Q: A lone tryptophan sits among the many charged residues of a mostly helical site on this DUF4290 domain-containing protein, from the Bacteroidota/Chlorobiota group.

The target: MFVEQKKPKDFDCGYNLDRMIDSLPRIEDEDERIEYAERAVGLIKQSHPGWVDENGDSKEAWNHFFHLADYDPTEYGITNPFNE

The starting antibody Fv: VH: EVQLVESGGGLVQPGGSLRLSCAASGFTFEYIFMNWVRQAPGKGLEWVGEIRAKRRKYTTHYAESVKGRFTISRDDSKNSLYLQMNSLKTEDTAVYYCAREQAPYGTVWNEEDLTMPWGQGTTVTVSS VL: DIVMTQTPLSLSVTPGQPASISCKSSQSVQTSLGFNKLNWVLQKPGQSPQRLIYEASNRDSGVPDRFSGSGSGTDFTLKISRVEAEDVGVYYCMQSLRLYTFGQGTKLEIK

The predicted pose of the binder on its target:
């Protein structure tokens, strides 16, 4: 079966957290950008299962995402849903 | 386990009003976008509208067929979704389902993240 | 205003035989990152709808591997490699790129 069209395999973005986070400012559509940020947080959750509660939520994973970004994600509409 | 339970359906005359409720459990309701979908007798599925979560400022969107007559709201403290239906028409007769959007994270954490749960539906009949 | 068109609208299949349903959208349902926002939903007789496939080709949890989705952009296909009695119902494609829009449905019956 053929996977997604233009990002062949998306495997690099899906397996390379740094590249995913770095790409977010270049995504023009705000809803698509936020969804992709949430996918990046999902990868962090997979690497840090102890940070994830019984509902699949993780304040720690979002804090880590913000720590890893070399830019201010809030300038791109990305907010930590767990606000501190 | 995720559960969605609709209620508030019934018989109403054209021009009347009705308010549907959807009680949610088994997930962090306040972070999830919610939808209403309806199915007229013997017909296919029709999307009615969505309400987004607090992080997206509770923005709502509606199908053209109901815009201006229906209002979606939510109460995150009660894990509840609502559909206020005004100026009802006979063509609004349907089973109304609430549906949870897939978890916002996109990457599977557990099996519940890969689902789009629907409620059992509540029946609205608009008839003289 | 993305219109979803399914073919066929009705399908009668001998148990054990394959089935195929086509869904075409009036415009691309692909995001700028290449994610196809195309879903397949099954409503079995007397039951609530359940999603089978998301993002064109990914099975929801618990969906048997005899169900497979394919396609990109505007043309999508759901295949059932060997139809079983429990597969009867109405299959809908649904785009989720801009709001939600359902196809007309394809009724699958066993001969």
């Amino acid at each position: 079966m053929f996977v997604e069209q233009k990002k062949p395999k998306d495997f690099d973005c899906g397996y390379n957290l740094d590249r995913m986070i770095d790409s977010l400012p270049r995504i023009e559509d705000e809803d698509e950008r936020i969804e992709y940020a949430e996918r990046a947080v999902g990868l962090i959750k997979q690497s840090h299962p102890g940070w994830v509660d019984e509902n699949g939520d993780s304040k720690e994973a979002w804090n880590h995402f913000f720590h890893l970004a070399d830019y201010d994600p809030t300038e791109y509409g990305i907010t930590n849903p767990f606000n501190e | 386990e995720v559960q969605l339970v609709e209620s508030g359906g019934g018989l109403v005359q054209p021009g009347g009003s009705l308010r549907l409720s959807c009680a949610a459990s088994g997930f962090t309701f306040e972070y999830i976008f919610m939808n209403w979908v309806r199915q007229a007798p013997g017909k296919g599925l029709e999307w009615v509208g969505e309400i987004r979560a607090k992080r997206r400022k509770y923005t709502t969107h509606y199908a053209e067929s109901v815009k201006g007559r229906f209002t979606i709201s939510r109460d995150d403290s009660k894990n509840s979704l609502y559909l206020q239906m005004n100026s009802l028409k006979t063509e609004d007769t349907a089973v109304y389902y609430c549906a949870r959007e897939q978890a916002p994270y996109g990457t599977v954490w557990n099996e519940e993240d890969l689902t789009m749960p629907w409620g059992q539906g509540t029946t609205v009949t608009v008839s003289s | 205003d993305i219109v979803m068109t399914q073919t066929p609208l009705s399908l009668s299949v001998t148990p054990g035989q394959p089935a195929s349903i086509s869904c075409k959208s009036s415009q691309s349902v692909q995001t700028s990152l290449g994610f196809n926002k195309l879903n397949w939903v099954l409503q079995k007789p007397g039951q609530s709808p359940q999603r089978l496939i998301y993002e064109a080709s990914n099975r929801d949890s618990g969906v048997p591997d005899r169900f497979s989705g394919s396609g990109s952009g505007t043309d999508f296909t759901l295949k059932i490699s060997r139809v079983e009695a429990e597969d009867v119902g109405v299959y809908y494609c649904m785009q989720s790129l801009r709001l939600y829009t359902f196809g007309q449905g394809t009724k699958l019956e066993i001969k």

How should I read the comparisons?

A: Every structure and outcome here is predicted, and none is measured. HC and LC mark the antibody's heavy and light chains, and unprefixed residues are the target's. Numbering runs sequentially along each chain. Each variant is built on, and compared with, the best design so far, called the template.

Q: HC P104, in CDR-H3, only grazes E35 and E38. What does HC P104R do?

A: It ranks worse, and the model cannot place the antibody reliably. Arginine might seem suited to those acids, but proline's rigidity may matter more to the loop.

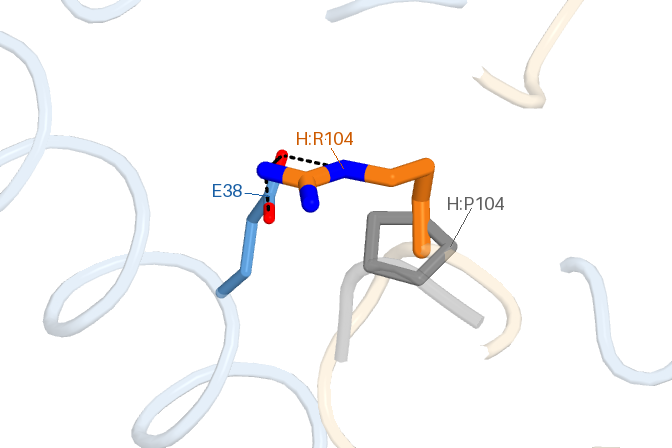
HC P104R near E38, with the old side chain gray, the new one orange and the target blue. The close-ups each come from a single predicted structure, whose polar contacts are dashed; a bond that most other predictions lack is treated as absent in the text.

Q: Its neighbor HC Y105 lightly touches E38, R39 and G42. What about HC Y105D?

A: Predicted affinity falls, with no dependable pose. Losing the ring or bringing an acid near E38 could be responsible.

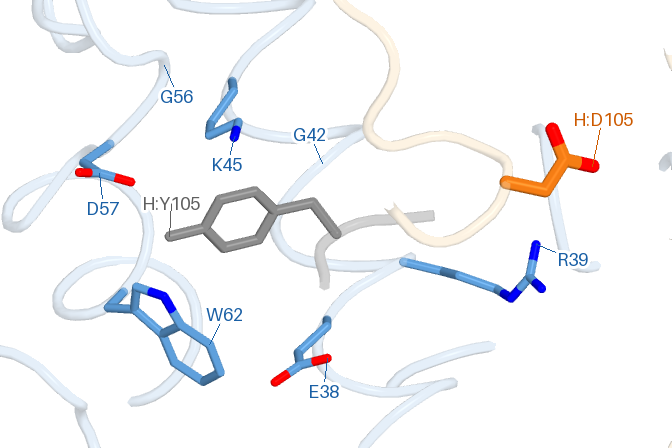
HC Y105D laid onto the template's pose, near E38, R39 and G42.

Q: HC G106 just brushes R39. How does HC G106W fare?

A: It ranks far better and becomes the template. The pose shifts, and the tryptophan lies against E38, V41, S58, P81, F82 and the site's own tryptophan, W62. It hydrogen-bonds to E38, while its backbone bonds to K45 and S58. HC Y105 gains a hydrogen bond to R39, and HC T28 loses one to D57. Filling a largely hydrophobic pocket probably drives the gain.

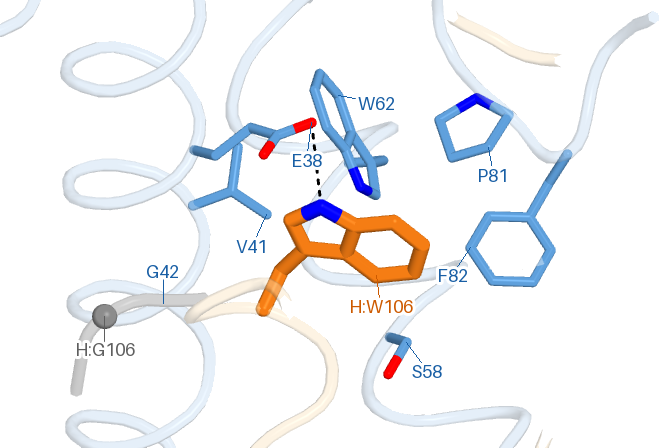
HC G106W among E38, V41, W62 and F82, with the old binder laid onto the new pose.

Q: And if HC W106V puts valine at that pocket?

A: Predicted affinity falls sharply. Valine makes no lasting contact, the pose moves, and HC Y105 loses its bond to R39. Though hydrophobic, valine seems too short to reach in.

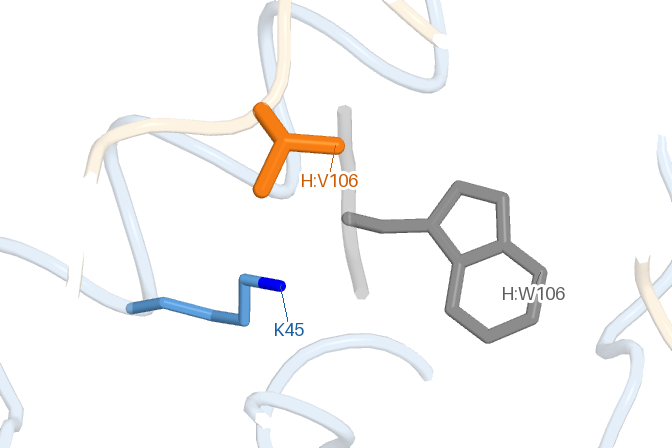
HC W106V near K45, with the old binder laid onto the new pose.

Q: LC F35, in CDR-L1, rests against Y36 and R39. What comes of LC F35W?

A: The rank is about the same, so the template stays. The larger ring adds contact with E35, perhaps offset by losing the HC R56 salt bridge to E30 and the HC Y105 bond to R39.

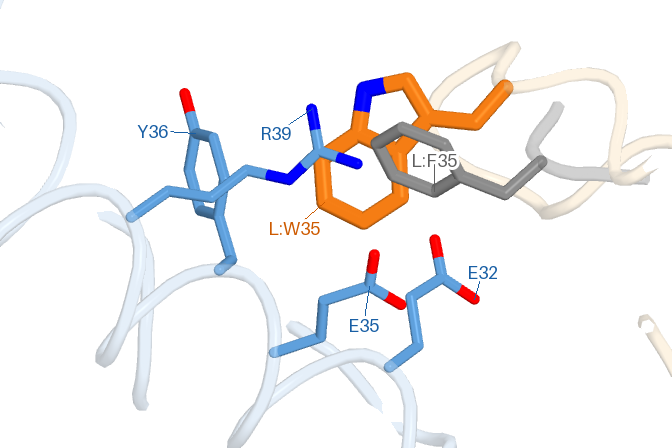
LC F35W beside E35, Y36 and R39.

Q: HC T107 grazes K45 and S58, LC S32 hydrogen-bonds to E32, and LC E55, in CDR-L2, forms a salt bridge with R39 close to E35. What if HC T107S, LC S32A and LC E55N come together?

A: By the model, that variant is far less likely to bind, and its placement is uncertain. Removing the LC hydroxyl and charge is a plausible cause, but no single mutation can be blamed.

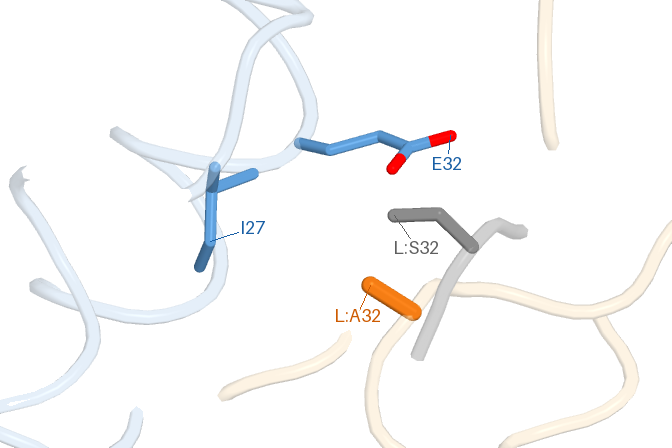
LC S32A laid onto the template's pose, near I27 and E32.

Q: Back at the ring against Y36 and R39, how does LC F35Y compare?

A: It ranks worse. Tyrosine keeps both contacts, while HC W106 stops packing against S58. That small difference does not clearly explain the result.

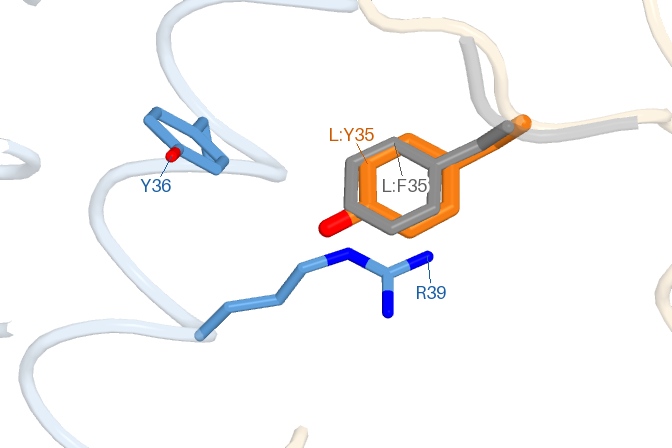
LC F35Y beside Y36 and R39.

Q: HC R55, in CDR-H2, makes a salt bridge with E38. What happens with HC R55Y?

A: Predicted affinity rises, and this is the new template. Tyrosine hydrogen-bonds to E38 and lies against both it and P81. HC Y31 gains contact with P81 and LC R98 pairs with D29, though HC R56 lets go of E30. This spot seems to reward a polar bond combined with ring packing over charge alone.

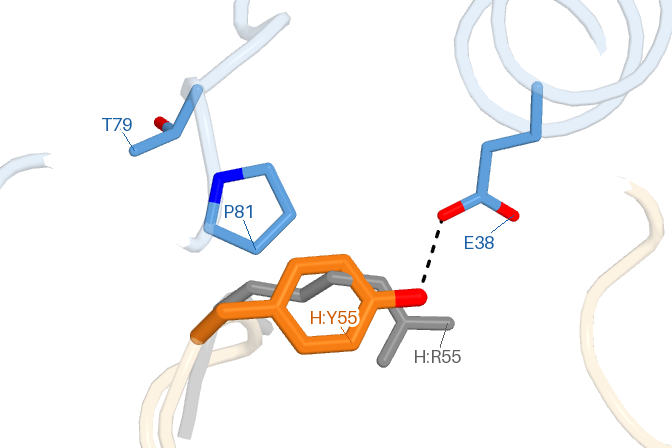
HC R55Y near E38, T79 and P81.

Q: HC Y105 bonds to and leans on R39, HC V108 brushes K45, and LC F35 meets Y36 and R39. What about HC Y105Q, HC V108W and LC F35D together?

A: The combination ranks worse. HC Q105 touches R39 without the hydrogen bond, HC W108 bonds to K45 through its backbone, and LC D35 pairs with R39 but leaves Y36. HC W106 also loses its hold on S58. The new polar links may not repay the lost aromatic packing, though the mutations' effects cannot be separated.

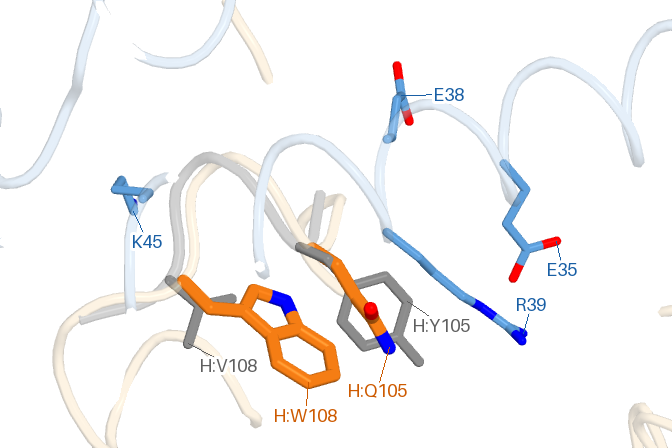
HC Y105Q and HC V108W with E35, E38, R39 and K45.

Q: HC Y55 now spans E38 and P81. How does HC Y55N do?

A: The model finds it less likely to bind. Asparagine hardly reaches E38, HC Y31 comes away from P81 and F82, and HC W106 loses its bond to E38. A small polar group apparently cannot support this cluster.

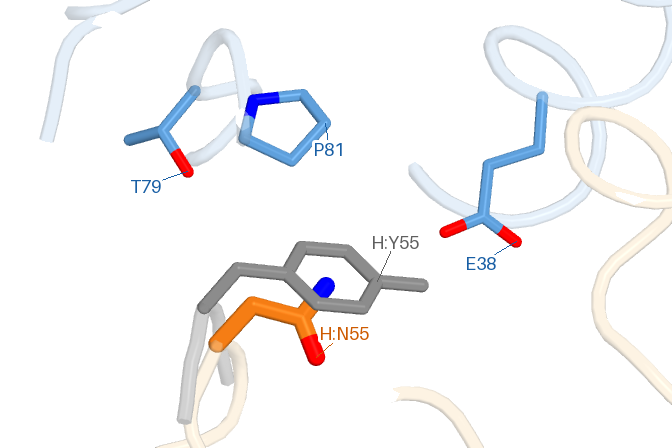
HC Y55N near E38, T79 and P81.

Q: HC W106 occupies the pocket at W62 and bonds to E38. What does HC W106Y do?

A: It ranks far worse. Tyrosine keeps most of the packing, but loses S58 and bonds to E38 only backbone to backbone. The pocket probably favors the indole's particular size and hydrogen-bond geometry.

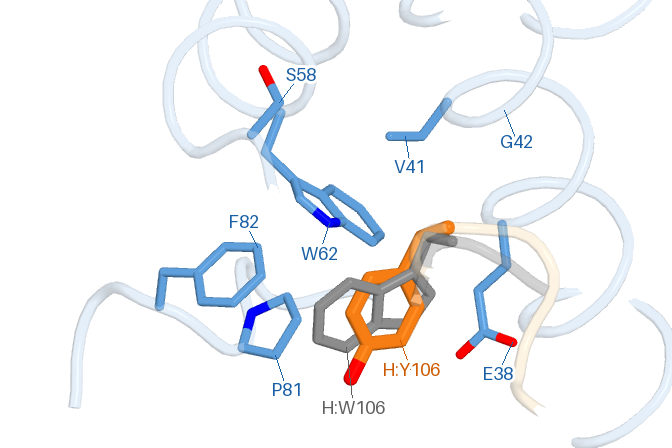
HC W106Y among E38, V41, S58 and W62.

Q: And HC Y55K, replacing the ring on E38 and P81?

A: Predicted affinity falls steeply. Lysine touches P81 but forms no salt bridge with E38. HC Y31 again loses P81 and F82, and HC W106 loses its backbone bond to S58. A flexible charged chain seems a poor substitute for the ring.

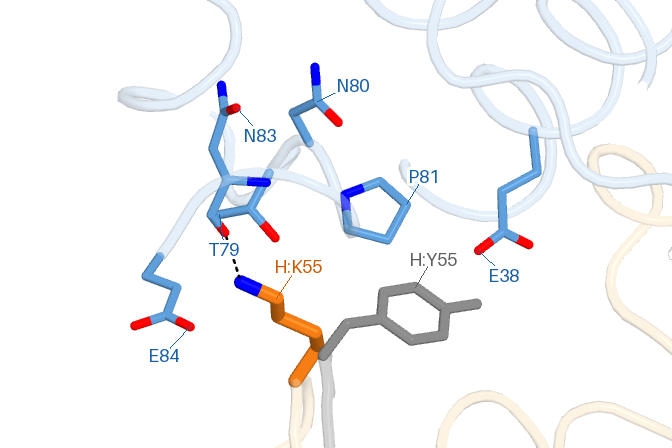
HC Y55K near E38, T79 and P81.

Q: HC Y31, in CDR-H1, covers P81 and F82, HC T107 skims K45 and S58, and LC L33 sits against I27 and Y36. What follows from HC Y31F, HC T107L and LC L33V?

A: This variant ranks better, and all three carry forward into the template. HC F31 and LC V33 keep the same partners, HC L107 adds only a faint touch on N55, and HC W109 loses V52. The contacts neither explain the gain nor single out a mutation.

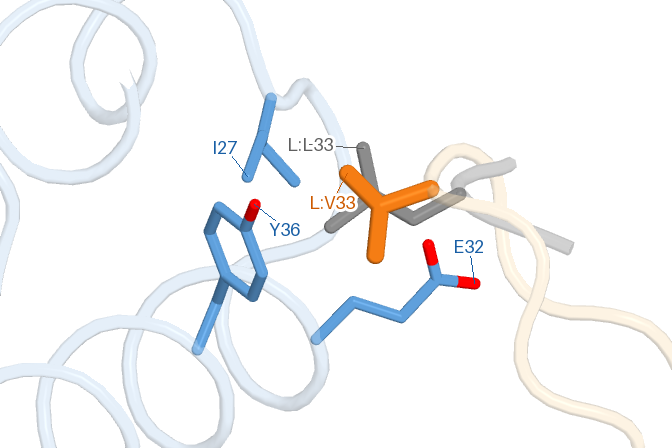
LC L33V beside I27, E32 and Y36.

Q: HC P104 grazes E38, LC F35 lies on Y36 and R39, and LC L97, in CDR-L3, brushes E32. How about HC P104N, LC F35Y and LC L97N?

A: Together they rank far worse. HC N104 presses closer to E38 and the other two keep their contacts, but the pose shifts and HC W106 loses S58. LC F35Y was unfavorable alone on an earlier template, and removing the proline may add to the cost.

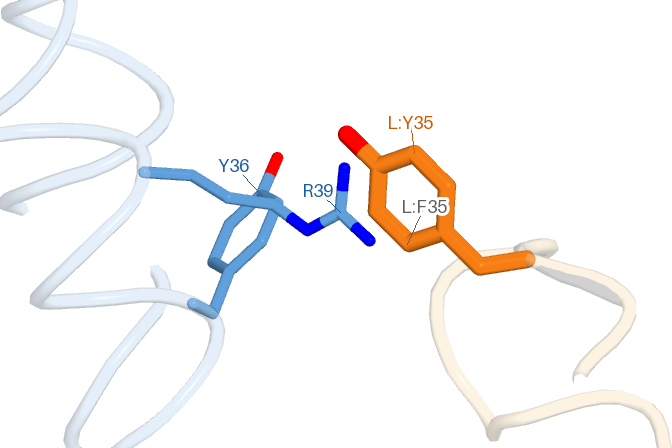
LC F35Y beside Y36 and R39.

Q: LC S32 bonds to E32 through both side chain and backbone. What does LC S32V change?

A: Predicted affinity holds about level, and the template is kept. Valine retains the backbone bond and meets I27, which may compensate for the missing hydroxyl.

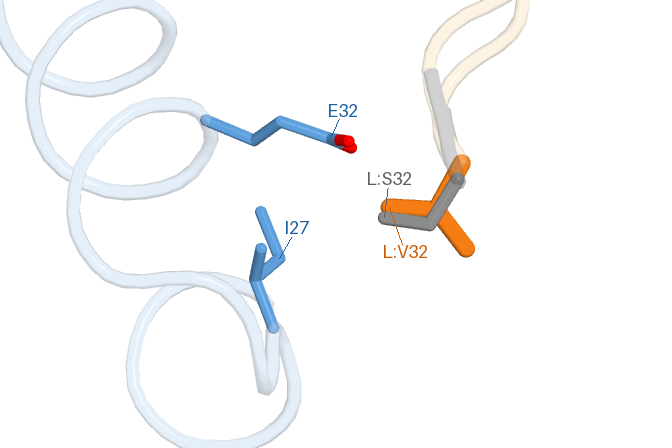
LC S32V near I27 and E32.

Q: HC V108 scarcely reaches K45. And HC V108T?

A: It ranks much the same, leaving the template in place. The similarly shaped threonine touches K45 just as lightly, so polarity probably matters little here.

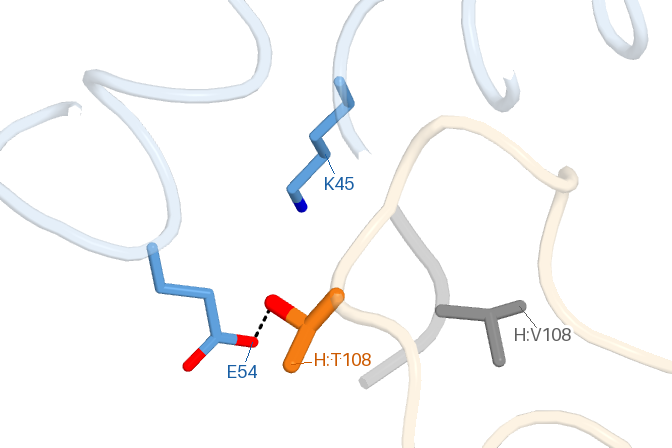
HC V108T near K45 and E54.

Q: HC Y105 lies against R39 and hydrogen-bonds to it. What about HC Y105S?

A: Binding becomes far less likely, by the model, and no trustworthy pose emerges. Serine keeps a hydroxyl but presumably lacks the ring's reach and surface.

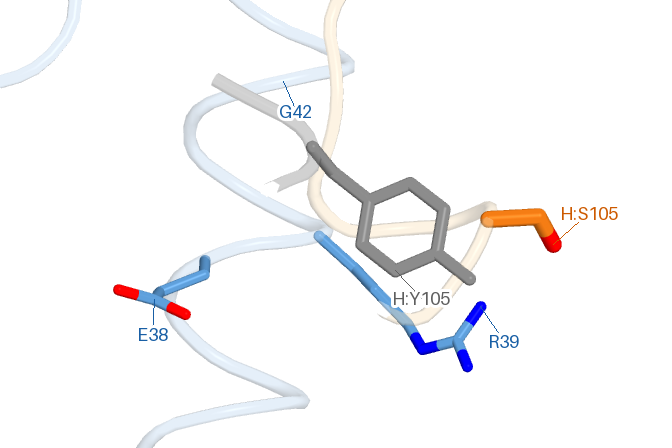
HC Y105S laid onto the template's pose, near E38, R39 and G42.

Q: How does HC W106L fare in the pocket lined by V41, S58 and W62?

A: It ranks far worse. In a shifted pose, leucine reaches E38, W62, P81 and F82, but misses V41, S58 and the hydrogen bond to E38. Partly filling the pocket appears insufficient.

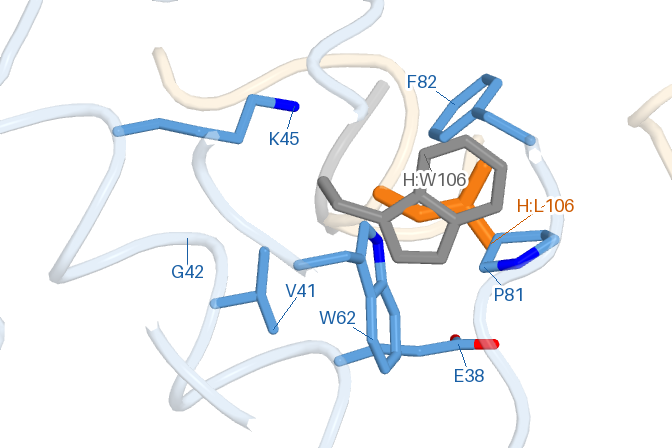
HC W106L among E38, W62, P81 and F82.

Q: Which design ranks best overall?

A: The one carrying HC Y31F, HC R55Y, HC G106W, HC T107L and LC L33V. It ranks far better than the start, with a confidently predicted interface.

Its sequence: VH: EVQLVESGGGLVQPGGSLRLSCAASGFTFEFIFMNWVRQAPGKGLEWVGEIRAKYRKYTTHYAESVKGRFTISRDDSKNSLYLQMNSLKTEDTAVYYCAREQAPYWLVWNEEDLTMPWGQGTTVTVSS VL: DIVMTQTPLSLSVTPGQPASISCKSSQSVQTSVGFNKLNWVLQKPGQSPQRLIYEASNRDSGVPDRFSGSGSGTDFTLKISRVEAEDVGVYYCMQSLRLYTFGQGTKLEIK

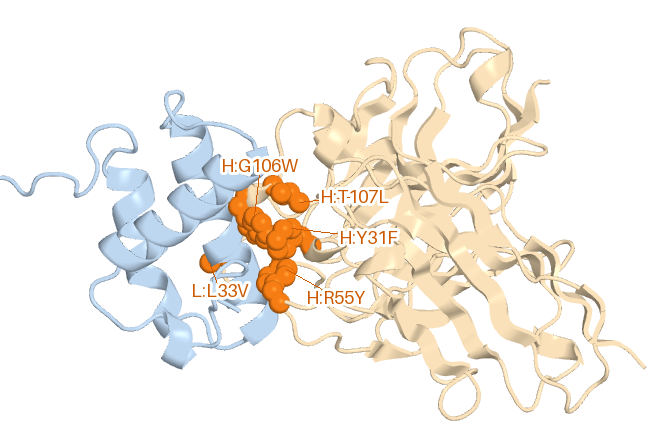
The whole final complex, target pale blue and binder pale orange, with side chains that differ from the start as orange spheres.

Q: So what does this target want from a binder?

A: Above all, the predictions favor tryptophan at HC 106, packed among V41, W62, P81 and F82 and bonded to E38. They also favor tyrosine at HC 55 for E38 and P81, and at HC 105 for R39. LC 35 suits phenylalanine or tryptophan against Y36 and R39. Around these, HC F31 and LC V33 cover hydrophobic patches, while salt bridges join HC R52 and HC R56 to D31, LC K37 to E35, and LC E55 to R39.

LC 32 tolerates valine and HC 108 threonine. The predictions disfavor smaller residues at HC 106, tyrosine at LC 35, replacing HC P104, and trading the interface tyrosines for charged or small polar side chains.